# Reshaping a nanobody against a DUF3006 protein

The target is a DUF3006 domain-containing protein from unclassified Deltaproteobacteria, possibly just one domain of it. Its site spans strands and loops, mixing charged side chains with hydrophobic ones.

Target sequence: MTERETLIKIQDNGEILVLLDGRRLRVRPGDFPKSRSWLPMEELEISDDSSDPMFTVKIRNIEEREEILAMWG

Starting nanobody: QVQLQESGGGLVQAGGSLRLSCTVSGRVPNRDVLGWFRQAAGKGREFVAAMRWSGGDTYHTDSVKGRFTISKDSAKNTMYLQMNSLKPEDTAVYYCAHREILPGGYPEPGPKNWGQGTQVTVSS

Every structure and outcome here comes from a prediction model, with nothing measured in a laboratory. Numbering is sequential along each chain, not by an antibody scheme. All substitutions are in the binder, and each variant is built from and compared with the reference, the best design so far.

## 1. D57F+I101V

CDR2's Asp57 rests on target Leu20 and Asp21, near like-charged Glu5, while CDR3's Ile101 grazes target Arg4, Thr6 and Glu43. What does D57F+I101V do?

Computed binding goes down. Phe57 removes the like-charge pairing, but neither new residue finds another partner. The contacts leave the decline unexplained.

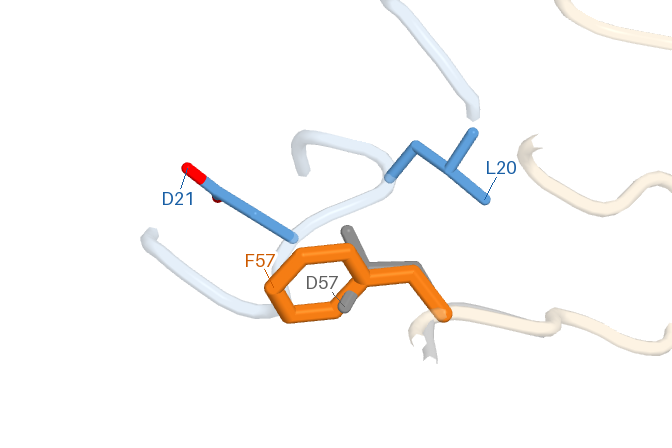
D57F beside target Leu20 and Asp21, with the old side chain gray, the new one orange and target residues blue. These views use one predicted model apiece and draw its polar contacts as dashes; a bond that most other predictions lack is treated as absent in the text.

## 2. R99Y+G104L

In CDR3, Arg99 forms a salt bridge with target Glu63, and Gly104 brushes target Thr2, Arg4 and Glu45. How does R99Y+G104L fare?

It is predicted to be very harmful. No reliable binding arrangement emerges, so crowding by either new side chain is only a guess.

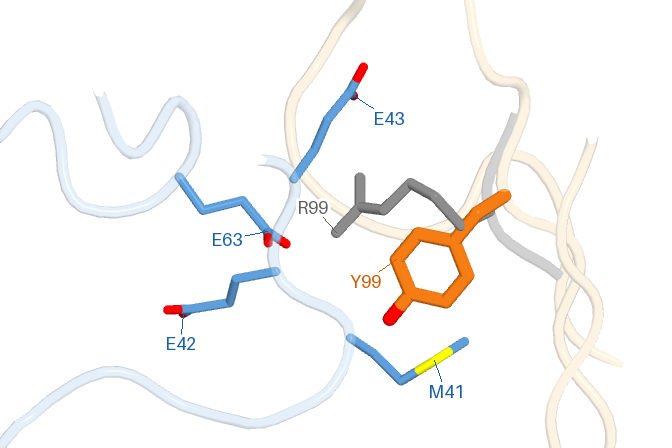
R99Y with target Met41, Glu42, Glu43 and Glu63.

## 3. G104S+Y106S+P109R

Along CDR3, Gly104 skims the target, Tyr106 makes backbone hydrogen bonds to target Arg4 and Arg60, and Pro109 lies against target Ile62 and Glu63. What follows from G104S+Y106S+P109R?

Computed binding goes down, although Ser104 adds hydrogen bonds to the target backbone at Thr2 and Arg4. Arg109 keeps proline's partners, while Ser106 retains only the Arg4 bond. No single cause stands out.

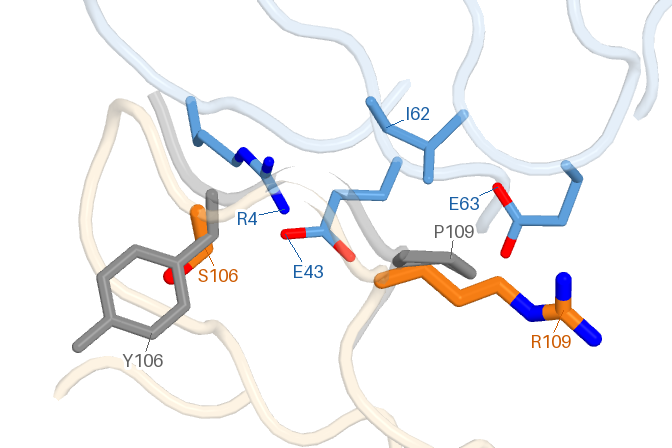
P109R and Y106S with target Arg4, Glu43, Ile62 and Glu63.

## 4. E100D+Y106G

CDR3's Glu100 only grazes target Glu43, whereas Tyr106 bonds through its backbone to target Arg4 and Arg60. Where does E100D+Y106G lead?

Computed binding goes down sharply. Neither new residue holds a steady contact, and despite gains elsewhere, the backbone bonds from Gly105 to target Glu45 and Glu108 to target Arg4 disappear. Glycine's flexibility may unsettle the loop.

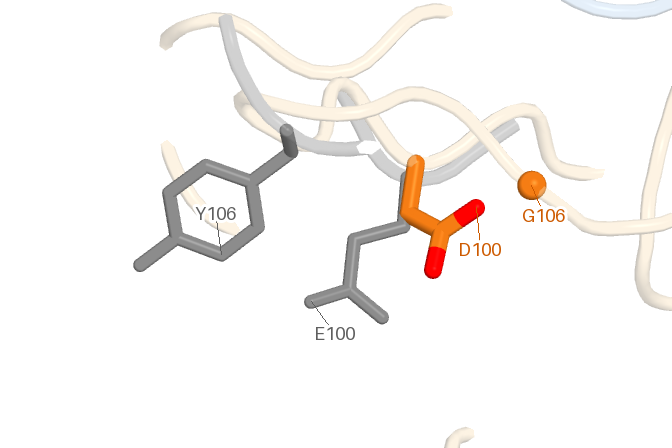
Y106G and E100D, with the old binder overlaid on the new pose and no target residue near enough to draw.

## 5. D57Y+Y59T+P107D

CDR2's Asp57 meets target Leu20 and Asp21, and Tyr59 covers target Ile8 and Lys9. CDR3's Pro107 lightly touches target Arg4, Arg60 and Ile62. What comes of D57Y+Y59T+P107D?

The combination is predicted to be very harmful, leaving the binder's placement uncertain. Losing the ring at 59 could matter, but the three effects cannot be separated.

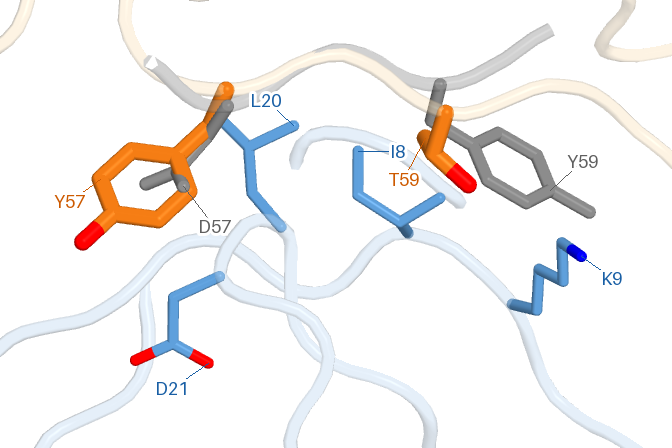
Y59T and D57Y with target Ile8, Lys9, Leu20 and Asp21.

## 6. R99D+P103W+P107L

Arg99 pairs with target Glu63, while CDR3's Pro103 and Pro107 both brush target Arg4. How does the interface take R99D+P103W+P107L?

Computed binding goes down. Trp103 leans on target Arg4 and Leu107 stays peripheral, but Asp99 sits near target Glu43 and Glu63, and Gly105 and Tyr106 lose their backbone bonds. Charge repulsion and a loop deprived of two stiffening prolines are both plausible causes.

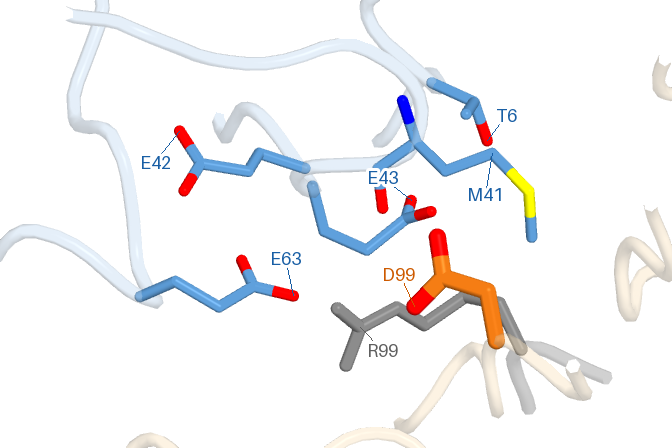
R99D with target Thr6, Met41, Glu43 and Glu63.

## 7. R52A+G105R

CDR2's Arg52 forms a salt bridge with target Glu5 and lies against target Leu20. Gly105's backbone bonds to target Glu45. What is the effect of R52A+G105R?

It is predicted to be very harmful. Ala52 scarcely reaches target Leu20, and Arg105 has no lasting contact. Two anchors vanish together, and either loss could be responsible.

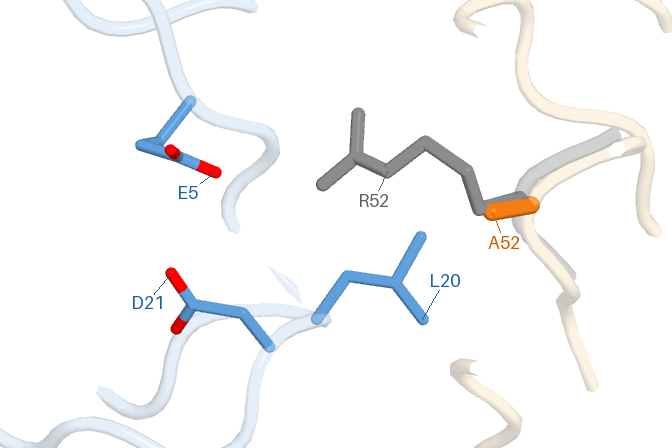
R52A with target Glu5, Leu20 and Asp21.

## 8. E100R+E108Y

In CDR3, Glu100 brushes target Glu43, and Glu108 makes a backbone hydrogen bond to target Arg4. Which way does E100R+E108Y move things?

Computed binding goes up, and this variant becomes the reference. The contacts offer little explanation: both positions keep their partners, and Tyr106 even loses its bond to target Arg60. Removing two negative charges and adding a positive one may suit this glutamate-rich surface.

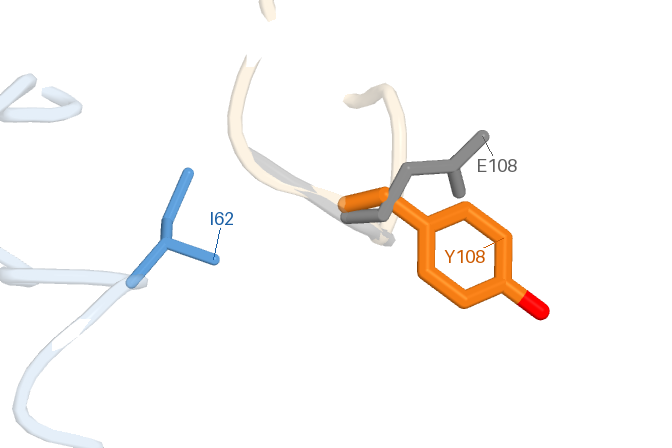
E108Y beside target Ile62.

## 9. V33I+R99W+L102F

CDR1's Val33 sits against target Thr6 and Leu20. In CDR3, Arg99 pairs with target Glu63, and Leu102's backbone bonds to target Glu43. What happens with V33I+R99W+L102F?

Computed binding goes down steeply, and no dependable pose is found. The added bulk may not fit. This is the second variant with an aromatic residue at 99 to end this way, though neither isolates it.

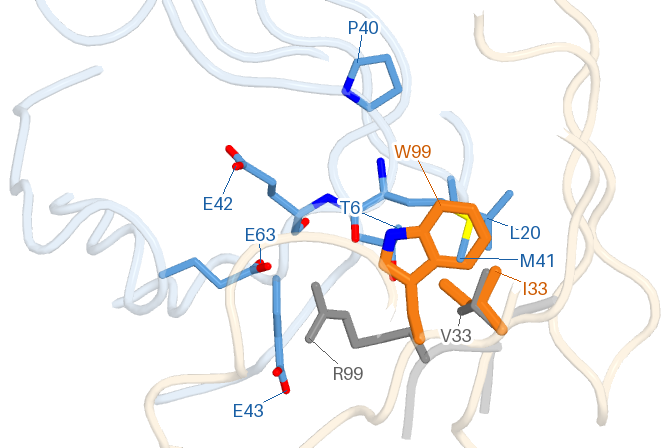
V33I and R99W overlaid on the reference's pose, with target Thr6, Leu20, Met41 and Glu63.

## 10. Y59E+P103M

Tyr59 lies across target Ile8 and Lys9, and Pro103 now has a backbone bond to target Arg4. What should we expect of Y59E+P103M?

The pair is predicted to be very harmful. Glu59 gains a salt bridge with target Lys9, but Met103 loses steady contact, and the backbone bonds of Gly105, Tyr106 and Tyr108 go too. One new charge pair apparently cannot offset a loosened CDR3.

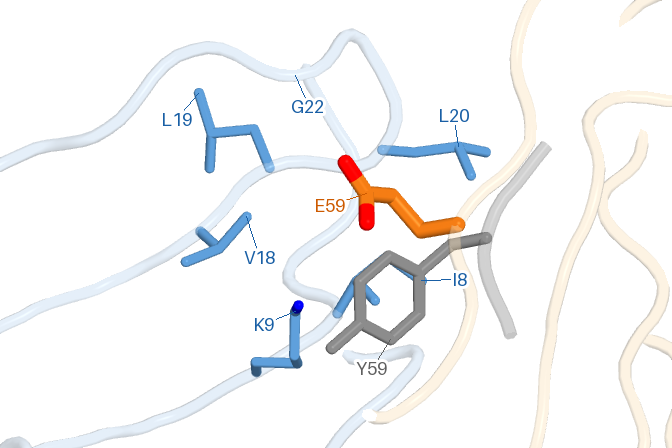
Y59E with target Ile8, Lys9 and Leu20.

## 11. I101R+P103K+P109R

Ile101 grazes target Arg4, Thr6 and Glu43, Pro103 bonds to target Arg4, and Pro109 rests on target Ile62 and Glu63. How does I101R+P103K+P109R turn out?

Computed binding goes down a long way. Arg101 forms a salt bridge with target Glu43 but approaches target Arg4, Arg109 nears target Arg65, and Lys103 holds nothing steadily. Gly105 and Tyr106 lose their backbone bonds. The target's own arginines probably limit where positive charge fits.

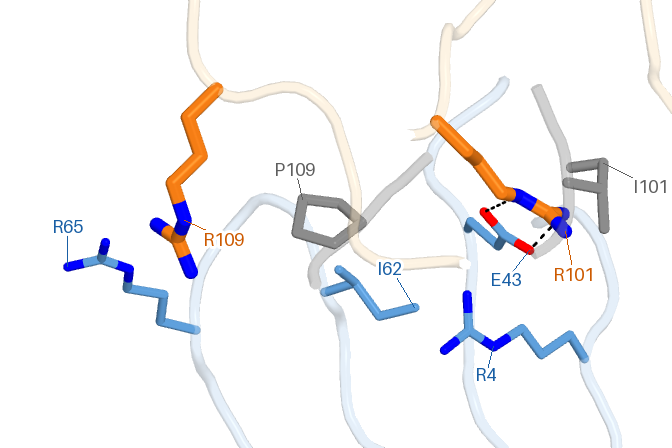
I101R and P109R, with the old binder overlaid on the new pose, near target Arg4, Glu43, Ile62 and Arg65.

## 12. R99Q+Y106S+P109S

Arg99 still pairs with target Glu63, Tyr106 bonds to target Arg4, and Pro109 contacts target Ile62 and Glu63. What does R99Q+Y106S+P109S bring?

It is predicted to be helpful and becomes the reference, retaining E100R+E108Y. Gln99 gives up the salt bridge, Ser106 keeps the backbone bond, and Ser109 hydrogen-bonds to target Glu43. Tyr108 and Gly110 lose backbone bonds, but Ile101 settles against target Arg4 and Tyr108 against target Ile62. Smaller polar residues may let the loop seat better, though none earns individual credit.

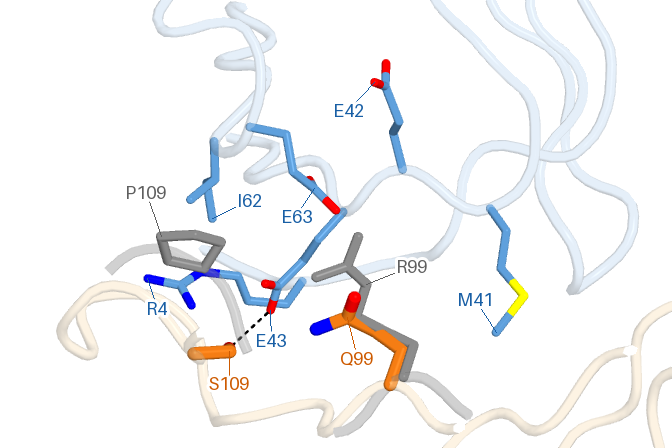
P109S and R99Q with target Met41, Glu43, Ile62 and Glu63.

## 13. V28I+D57S+G104S

CDR1's Val28 has no steady partner, Asp57 touches target Leu20 and Asp21, and Gly104 skims target Thr2 through Arg4 and Glu45. What does V28I+D57S+G104S change?

The set is predicted to be harmless, with no clear gain, so the reference stays. Ile28 remains unengaged, Ser57 keeps target Leu20, and Ser104 bonds to target Thr2's backbone. Gains and losses elsewhere seem to cancel.

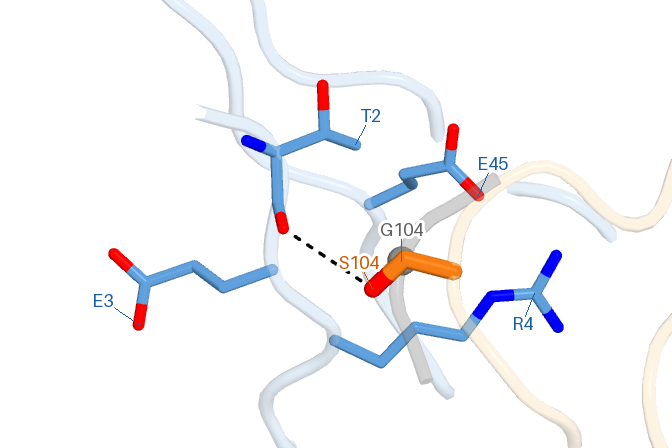
G104S with target Thr2, Glu3, Arg4 and Glu45.

## 14. Y59D+G104S

Tyr59 covers target Ile8 and Lys9, and Gly104 lightly touches the target's first strand. How does Y59D+G104S compare?

Computed binding goes down. Asp59 forms a salt bridge with target Lys9, Ser104 again bonds to target Thr2, and Ile101 loses its packing on target Arg4. Since G104S was tolerated in the previous variant, suspicion falls on Y59D: a broad ring may serve better here than a charge.

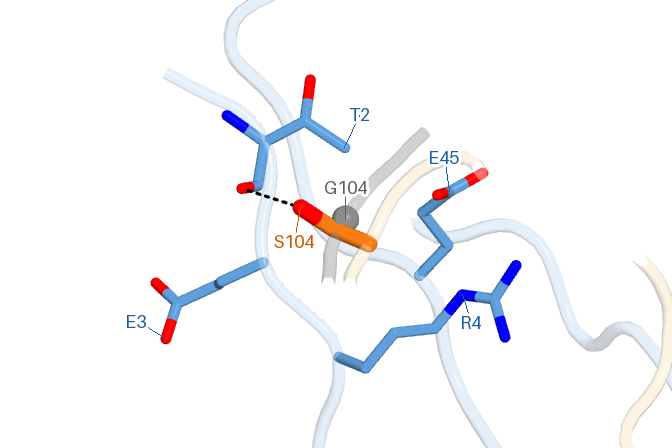
G104S beside target Thr2, Glu3, Arg4 and Glu45.

## 15. R52Q+Y108R

Arg52 engages target Glu5 and Leu20, while Tyr108 lies against target Ile62. What results from R52Q+Y108R?

This is predicted to be very harmful. The binder shifts, with Gln52 only brushing target Leu20 and Arg108 only brushing target Glu64. Both variants lacking the Arg52 salt bridge fare badly, suggesting that it helps position the binder, though each carries a second substitution.

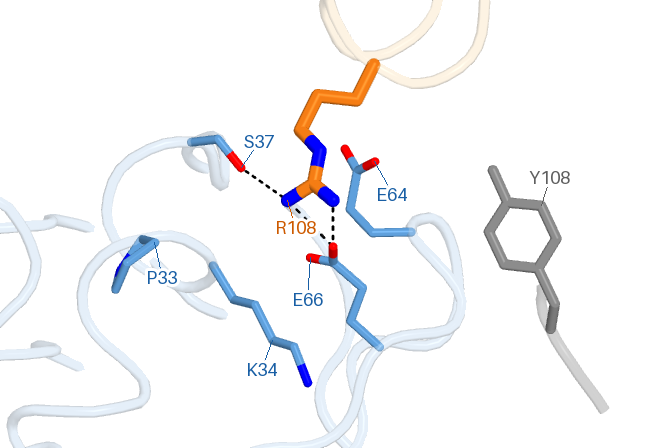
Y108R, with the old binder overlaid on the new pose, near target Lys34, Glu64 and Glu66.

## 16. L34K+A97G+R100I

CDR1's Leu34 and CDR3's Ala97 barely reach target Met41, and Arg100 grazes target Glu43. What does L34K+A97G+R100I do?

Computed binding goes down sharply. All three positions keep their faint contacts, yet the pose moves and Gly105 loses its bond to target Glu45. Position 34 typically points into a nanobody's core, so lysine may disturb the loops' support.

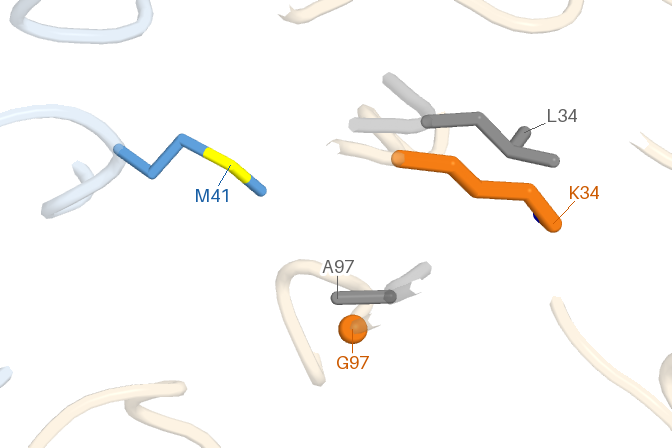
L34K and A97G with target Met41.

## 17. D57V+I101Y+S106Y

Asp57 touches target Leu20 and Asp21, Ile101 presses on target Arg4, and Ser106 bonds to that arginine through its backbone. How does D57V+I101Y+S106Y fare?

It is predicted to be very harmful. Tyr106 keeps the bond, but Val57 retains only target Leu20, Tyr101 barely meets target Arg4, and Tyr108 leaves target Ile62. Two added rings may disrupt the loop's fit.

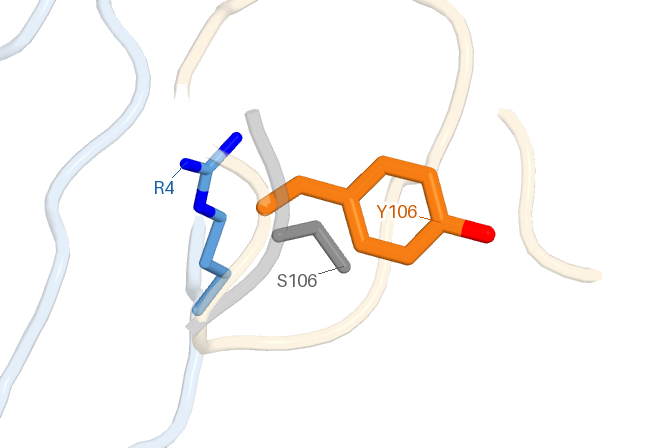
S106Y beside target Arg4.

## What this target wants

The best design is variant 12, carrying R99Q+E100R+Y106S+E108Y+P109S. It has a confidently modelled interface and better predicted binding than the start.

Final sequence: QVQLQESGGGLVQAGGSLRLSCTVSGRVPNRDVLGWFRQAAGKGREFVAAMRWSGGDTYHTDSVKGRFTISKDSAKNTMYLQMNSLKPEDTAVYYCAHQRILPGGSPYSGPKNWGQGTQVTVSS

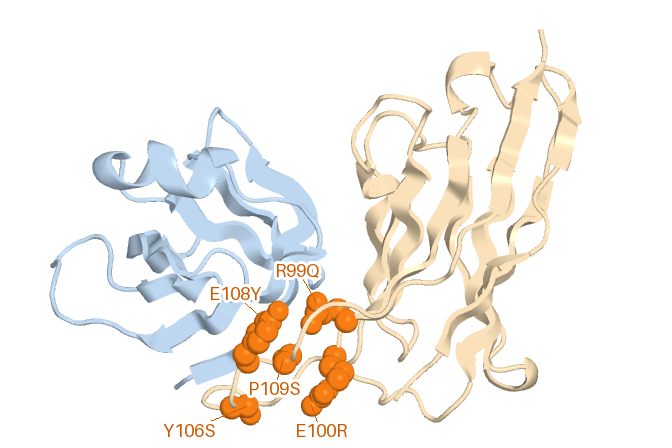
The final complex, with the target pale blue, the binder pale orange and side chains that differ from the start as orange spheres.

The predictions favor keeping the binder's hydrophobic Val33, Phe37 and Phe47 around target Met41, and aromatic Tyr59 over target Ile8 and Lys9. Binder Arg52, Asp62 and Lys112 supply complementary charges to target Glu5, Lys9 and Glu63, respectively. Position 57 appears to accept a small polar residue.

In CDR3, they favor a shape that lets Gly105 bond to target Glu45, and Ser106 and Pro107 to target Arg4, all through the binder's backbone. Ile101 packs against target Arg4, Tyr108 covers target Ile62, and small, polar Ser109 reaches target Glu43. Neutral Gln99 and positive Arg100 accompany this arrangement.

They disfavor variants with aromatic or acidic residues at 99, acids at 59, arginine at 109, or replacements for Arg52, Ile101 or Pro103. Because every variant combines substitutions, these preferences remain inferences. Above all, they discourage gaining a salt bridge at the cost of CDR3's backbone bonds.